Researcher: The target is a PIN domain-containing protein from Alphaproteobacteria, and the binder is an 80-residue minibinder.

Target sequence: MWAHGPVEKLSPAARNALLSDDNEVLVSPVCAFEITTKYRIGKLPESEVLAKDFFRYVARAGFLEAPLTIRHAELAGRFAHDHKDPFDRLLIAQALVDDLVIVSNEKLFDDFGVNRLW

Starting binder: QEKEAYIVDLDVLIEMAKEVRKAAKNGDISEDKYENAKVFYALILKAARRRGYLTPEQEKAIEEYSKIIEKYEEKEEKKQ

The predicted pose of the binder on its target:
Amino acid sequence: MWAHGPVEKLSPAARNALLSDDNEVLVSPVCAFEITTKYRIGKLPESEVLAKDFFRYVARAGFLEAPLTIRHAELAGRFAHDHKDPFDRLLIAQALVDDLVIVSNEKLFDDFGVNRLW
Amino acid sequence: QEKEAYIVDLDVLIEMAKEVRKAAKNGDISEDKYENAKVFYALILKAARRRGYLTPEQEKAIEEYSKIIEKYEEKEEKKQ
């Protein structure tokens, strides 16, 4: 079994984008739902601290919240792509509707036509 | 210049949370933890500029990240 733990570094491009005074960095409520759900069902046992108080983590770090709307949810449900992860679909829909760039190492997101930075 | 607006996925948020916990007894600060501390420091400063003040939680966080940054940079200066 490969030891591919959660120690993936941010890419230089992702780190520079987050550091820049010119850029706004947003967090989706979908991330809160995803981490608490996955922790509860045993898929992210290593994320206990984050899952137990994700609101504090976001508030302490000073991220802006990207509100989730009916338009986002409606689009997420309509994607023809076979990728079924509802958390990913909602996040992608937010990015497309609100013209945001997703900071993510997940190349699959490119299939949806979203702008991705890594 | 236009500002860019980024939205981060959960994996990015988890990676950013990987910082030295105070309980680390050897005291060494890895380059990854140094880089993550700088990102959080910048994010908090951006938030404070928008709001006009730091929250008490953010004041504490800034102080913690500043110490991590200073300790790492002092160590690197000694190598030169």

Where do they meet?

Modeller: The binder's strand pairs with two target strands, around L26 and V103. Its first two helices cover hydrophobic target residues, including L18, Y57 and F63, and its third reaches target R60. All structures and binding outcomes here are computed, not measured. Each mutant is compared with the template, the best design so far.

Researcher: Binder Y6, on the strand, touches target V101, V103 and L117, while F40, in helix 2, touches target Y57 and A61. Is Y6->F + F40->Y likely to hurt the interaction?

Modeller: No, it is predicted to help, and this mutant becomes the template. F6 keeps the same neighbours, and Y40 adds a hydrogen bond to target Y57. Shedding a hydroxyl in greasy surroundings or adding one beside a partner could each contribute.

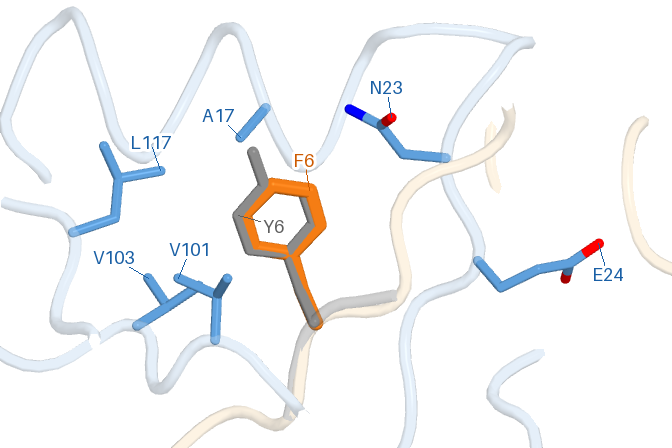
Y6->F, with the old side chain gray, the new one orange, and target residues including V101, V103 and L117 blue. Here and below, any dashes link polar atoms that lie close in one sampled model; the discussion ignores those that don't recur across predictions.

Researcher: Strand residue E4 pairs with target E24 through the backbone. What's the verdict on E4->K?

Modeller: Unfavorable: weaker predicted binding. K4 keeps the pairing but forms no salt bridge. Contacts shift elsewhere, without clearly explaining the loss.

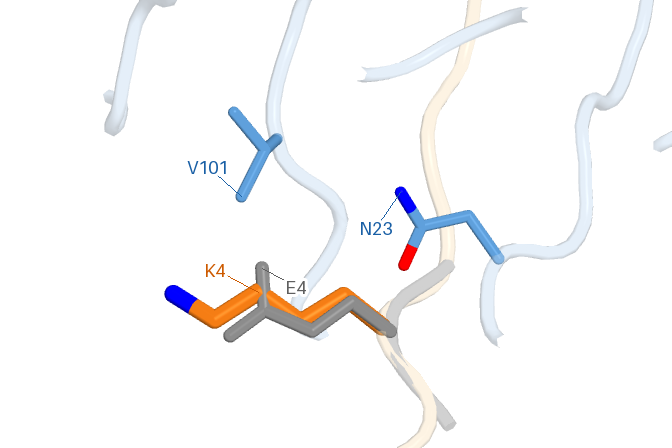
E4->K beside target N23 and V101.

Researcher: Strand residue I7 nestles among target L26, L91, L100 and I102, and R49 in helix 2 forms a salt bridge with target D21. Does I7->Y + R49->K do anything?

Modeller: Yes, it greatly weakens predicted binding. K49 keeps the bridge and Y7 hydrogen-bonds to target D98, but binder A5 loses its backbone bond to target V101. The bulky ring may disturb strand pairing, though neither mutation is isolated.

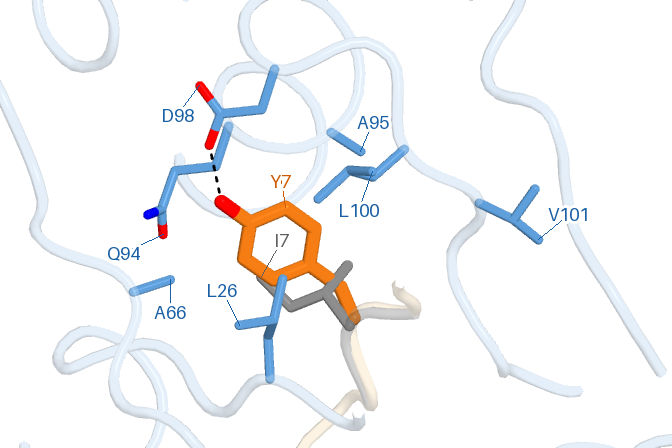
I7->Y among target L26, Q94, D98 and L100.

Researcher: Binder K3, just before the strand, bridges to target E24, and I44 in helix 2 touches target A61. Is binding impaired by K3->Y + I44->D?

Modeller: Yes, severely in the prediction, which cannot place the binder reliably. Losing a salt bridge or putting a charge against a nonpolar surface could be responsible.

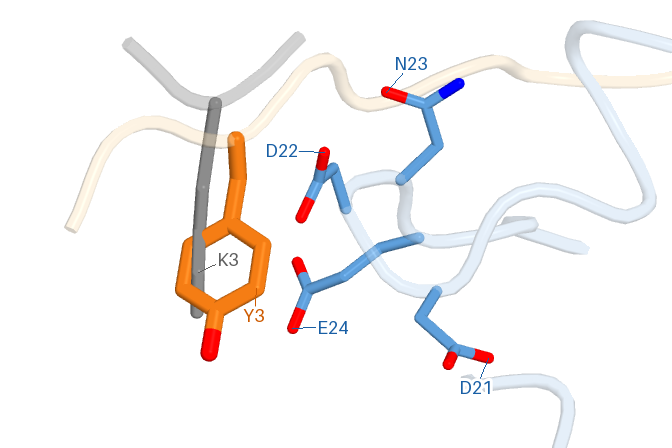
K3->Y near target D22, N23 and E24.

Researcher: L10 in helix 1 rests against target C31, E34 and I35. Is L10->Y likely to hurt?

Modeller: Yes, binding is expected to weaken. Y10 additionally reaches target H4 and L44, but binder D9 now lies near target E34 and D88. Accommodating the ring may push like charges together.

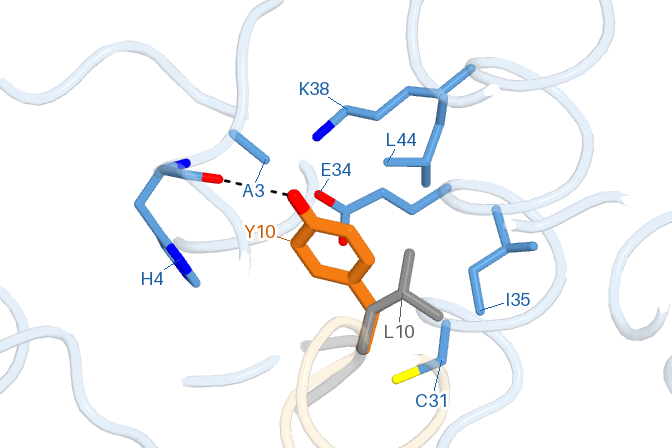
L10->Y with target H4, C31, E34, I35 and L44.

Researcher: L43 in helix 2 touches target V25 and F63. What's the verdict on L43->N?

Modeller: Favorable: stronger predicted binding, so N43 joins the template. It keeps those neighbours, adds target G62 and hydrogen-bonds to the backbone of target L18. The amide probably suits this spot because it satisfies a backbone group that leucine cannot.

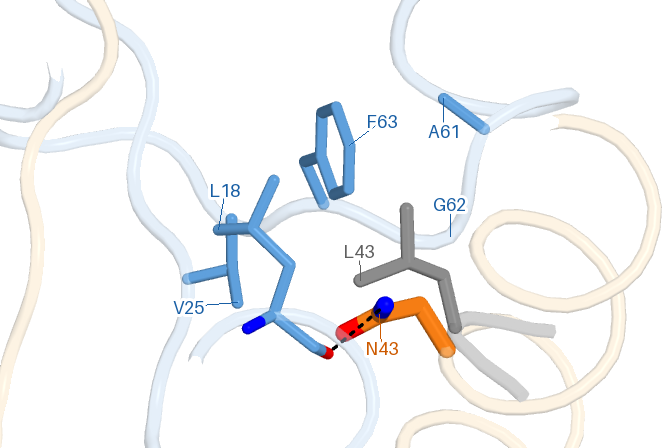
L43->N with target L18, V25, G62 and F63.

Researcher: Binder I7 sits against target L91, L100 and I102, and V39 in helix 2 against target L18 and L19. Does I7->Y + V39->D change anything?

Modeller: Yes, predicted binding falls sharply, with no dependable arrangement to inspect. Burying aspartate against leucines would be costly, but Y7 also features in an earlier large loss.

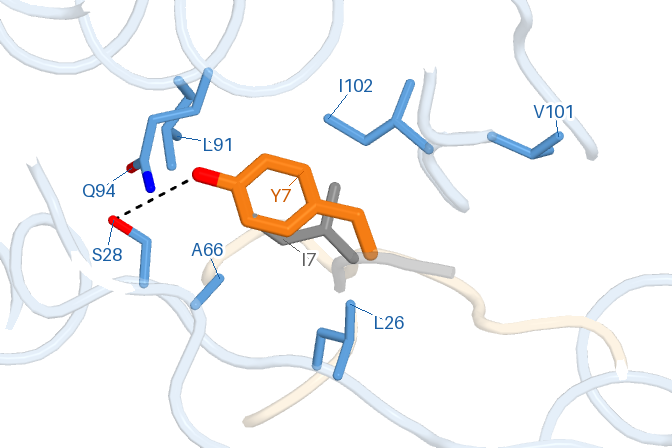
I7->Y among target L26, L91, Q94 and I102.

Researcher: In helix 2, K38 only grazes target L19, while V39 meets target L18 and L19. Is binding impaired by K38->R + V39->F?

Modeller: Yes, heavily, as modelled. R38 finds no lasting partner. F39 reaches target F63, but helix 1 loses contacts with target L10, I35 and W118. The larger ring may be shifting the binder.

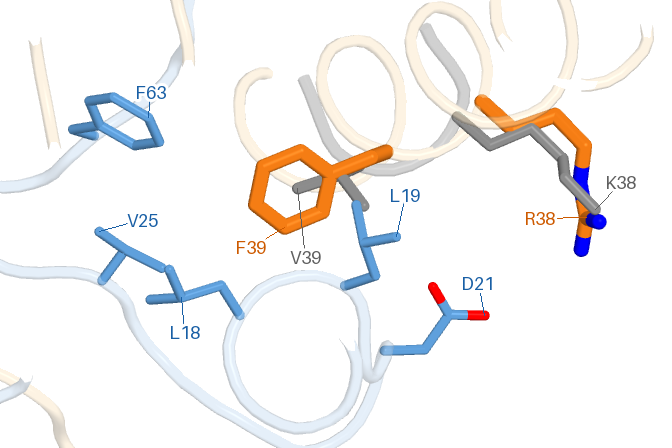
K38->R + V39->F near target L18, L19 and F63, with the old binder laid onto the new pose.

Researcher: Binder K3 touches target D22 and bridges to target E24, while D32 in helix 2 brushes target R15. Is K3->G + D32->A likely to hurt?

Modeller: No, it is predicted to help, and both enter the template. The G3 backbone hydrogen-bonds to target N23, A32 has no stable contact, and the strand regains side-chain contacts with target L26 and V103. Glycine may let the strand settle, though the credit cannot be divided.

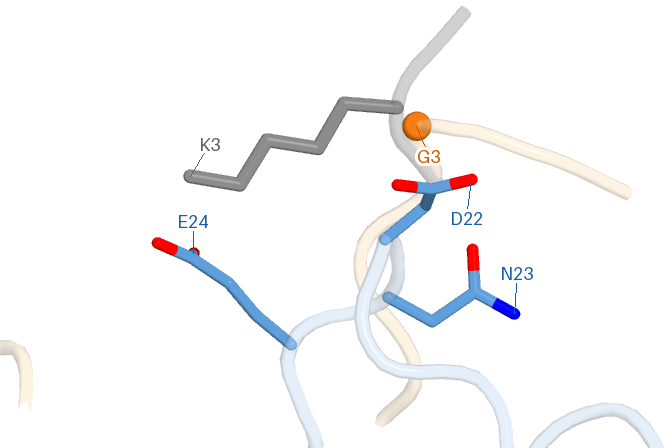
K3->G beside target D22, N23 and E24.

Researcher: Binder I7 contacts target S28 and Q94 besides its hydrophobic neighbours. K46 in helix 2 hydrogen-bonds to the backbones of target L18, S20 and N23. What's the verdict on I7->V + K46->R?

Modeller: Unfavorable: much weaker predicted binding. V7 no longer reaches S28 or Q94. R46 bridges to target D21 but keeps only the N23 backbone bond. Lysine's compact tip may fit that target loop better.

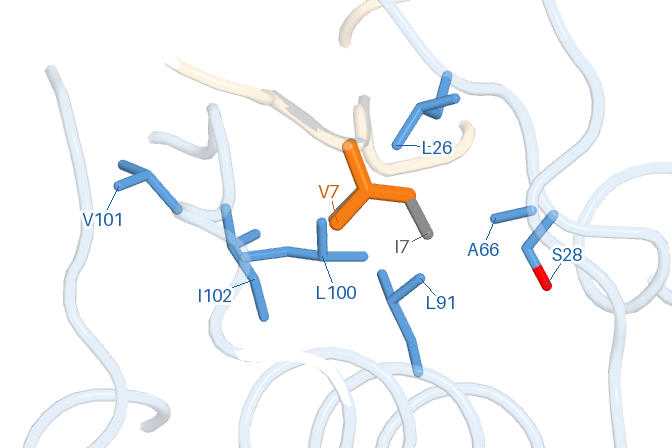
I7->V among target L26, S28, L91 and I102.

Researcher: A17 in helix 1 touches target L50 and Y57, and binder K46 holds that same loop. Does A17->S + K46->R affect binding?

Modeller: Yes, the prediction is far weaker. S17 keeps its neighbours, while R46 again loses the bonds to target L18 and S20. That casts suspicion on arginine, though burying serine's hydroxyl could also cost something.

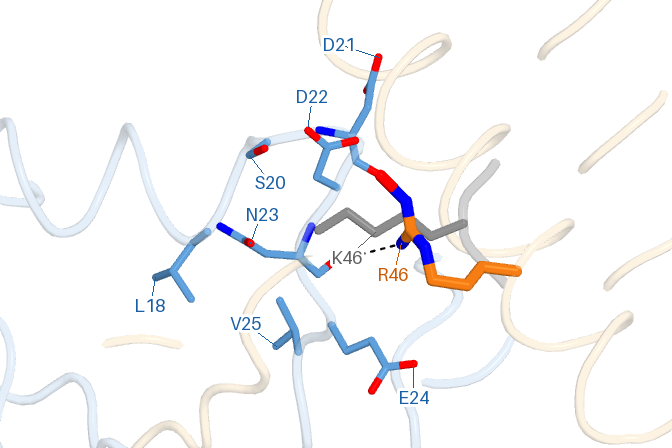
K46->R with target L18, S20, D21 and N23.

Researcher: E19 in helix 1 skims target E8, and binder V39 touches target L18, L19 and F63. Is binding impaired by E19->A + V39->L?

Modeller: Yes, a large loss is predicted. A19 touches target V7 and L39 keeps valine's partners, so the contacts offer little explanation. Position 39 may have limited room.

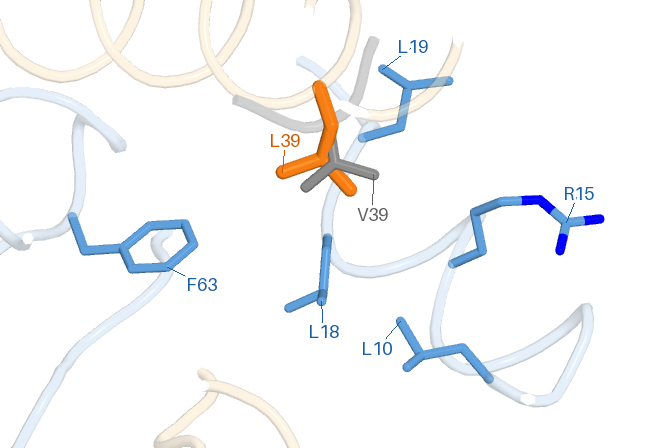
V39->L against target L18, L19 and F63.

Researcher: Strand residue A5 just pairs its backbone with target V101. Is A5->R likely to hurt?

Modeller: No, predicted binding stays about the same, and the template keeps A5. R5 retains the pairing and touches target E24 and L100, apparently to little benefit.

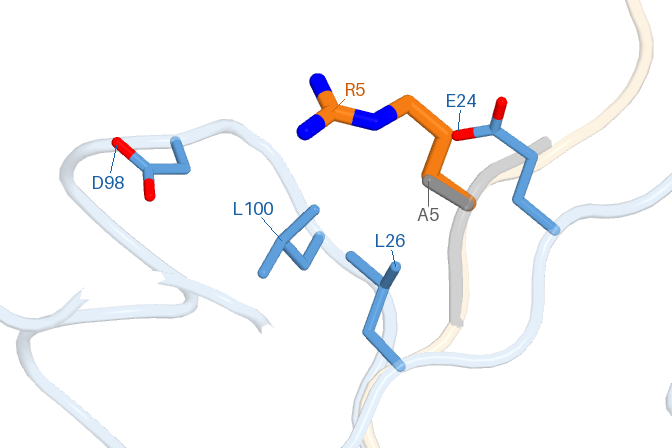
A5->R near target E24, D98 and L100.

Researcher: Binder A5 has that backbone bond, and E64 in helix 3 bridges to target R60. What's the verdict on A5->L + E64->V?

Modeller: Unfavorable: weaker computed binding. L5 touches the same residues as R5, while V64 lets go of the target. Since position 5 tolerates arginine, the lost salt bridge is the likelier cause.

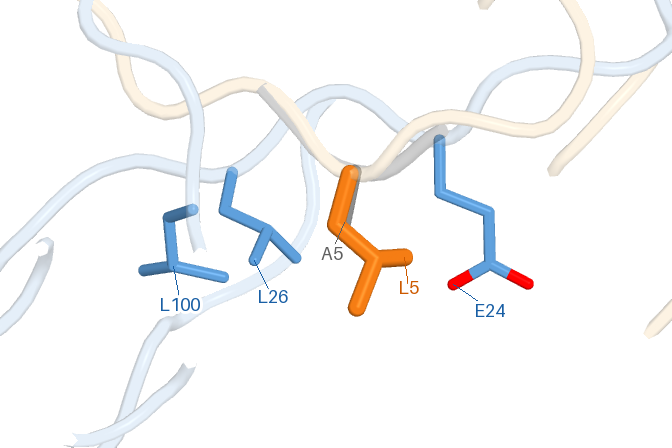
A5->L near target E24, L26 and L100.

Researcher: E57 in helix 3 forms salt bridges with target R56 and R60. Does E57->D do anything?

Modeller: Not really: it is predicted to be neutral, and the template stands. D57 keeps those bridges, suggesting that charge matters more than length here.

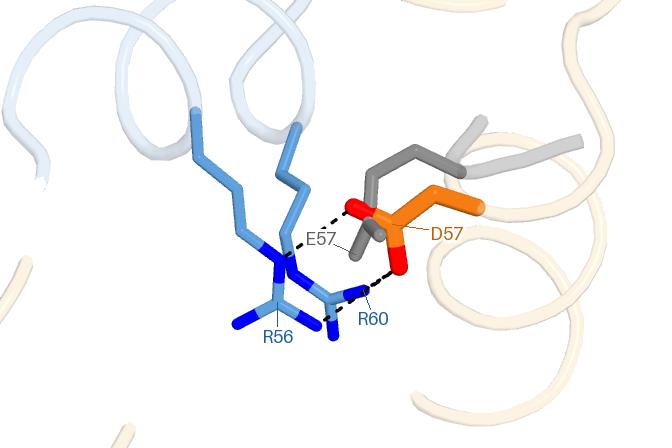
E57->D with target R56 and R60.

Researcher: M16 in helix 1 lies against target L10 and L18, while L45 in helix 2 has no consistent target partner. Is binding impaired by M16->F + L45->R?

Modeller: Yes, greatly, according to the prediction. F16 keeps the same neighbours and R45 stays unengaged, so the cause is unclear. A rigid ring might fit less well than flexible methionine, or arginine might unsettle the binder's own fold.

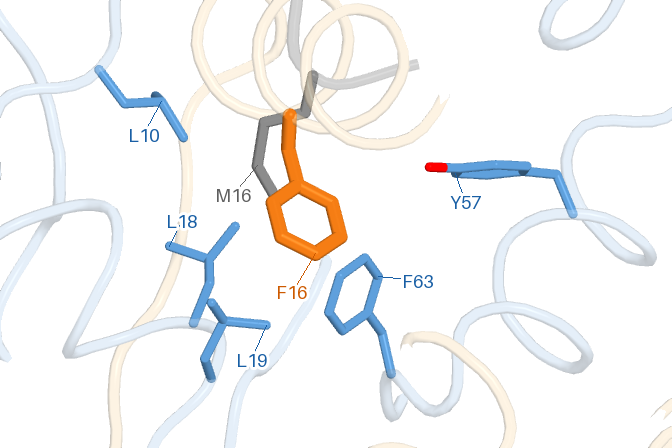
M16->F with target L10, L18 and F63.

Researcher: Binder A5 pairs with target V101, and binder I7 fills the pocket lined by target L91, L100 and I102. Is A5->R + I7->V likely to hurt?

Modeller: No, predicted binding is about level, so the template is unchanged. R5 hydrogen-bonds to the backbone of target D98, and V7 keeps those pocket contacts. Valine seems tolerable, which further implicates K46->R in the earlier pair.

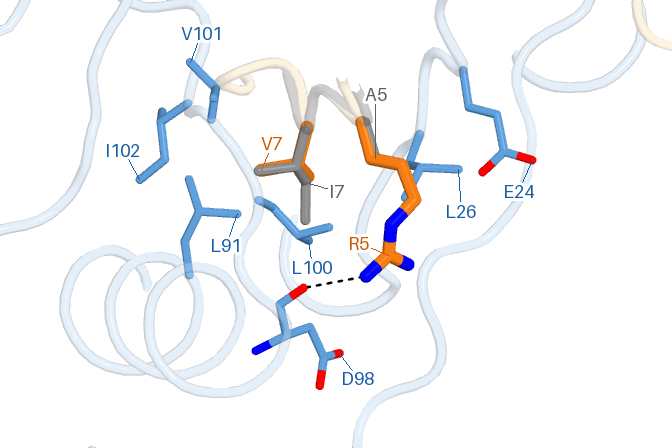
A5->R + I7->V with target L91, D98, L100 and I102.

Researcher: Which design is best overall?

Modeller: The template carrying K3->G + Y6->F + D32->A + F40->Y + L43->N. It is predicted to bind far better than the start, with a confidently modelled interface.

Final binder: QEGEAFIVDLDVLIEMAKEVRKAAKNGDISEAKYENAKVYYANILKAARRRGYLTPEQEKAIEEYSKIIEKYEEKEEKKQ

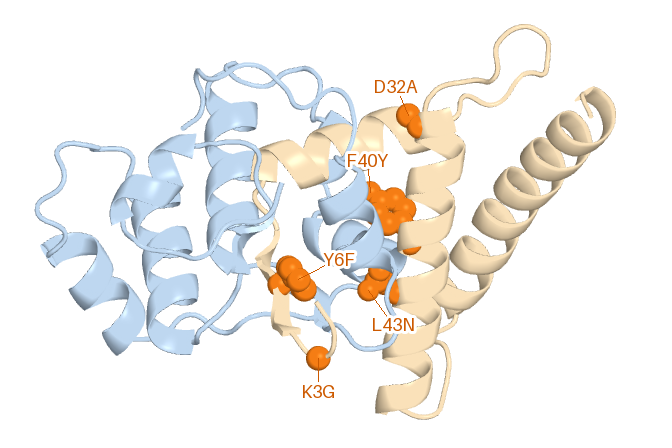
The final complex, with the target pale blue, the binder pale orange and side chains that differ from the start as orange spheres.

Researcher: What does this target want from a binder?

Modeller: The predictions favor a strand paired with target E24, L26, V101 and V103, carrying hydrophobic F6 and a branched aliphatic residue at position 7. In helix 1, they favor leucine over tyrosine at position 10. In helix 2, they favor compact V39 against the target's leucines, Y40 bonded to target Y57, and N43 and K46 bonded to the target backbone around L18. In helix 3, they favor acidic residues at 57 and 64 facing target R60. Only N43's gain is isolated; F6 with Y40, and G3 with A32, are supported as pairs.

The predictions disfavor K4 and Y10 individually. On evidence from paired mutations, they also argue against Y7, R46, D44, F16, removing the acid at 64, and a larger or charged residue at 39. Extra contacts alone do not ensure stronger predicted binding.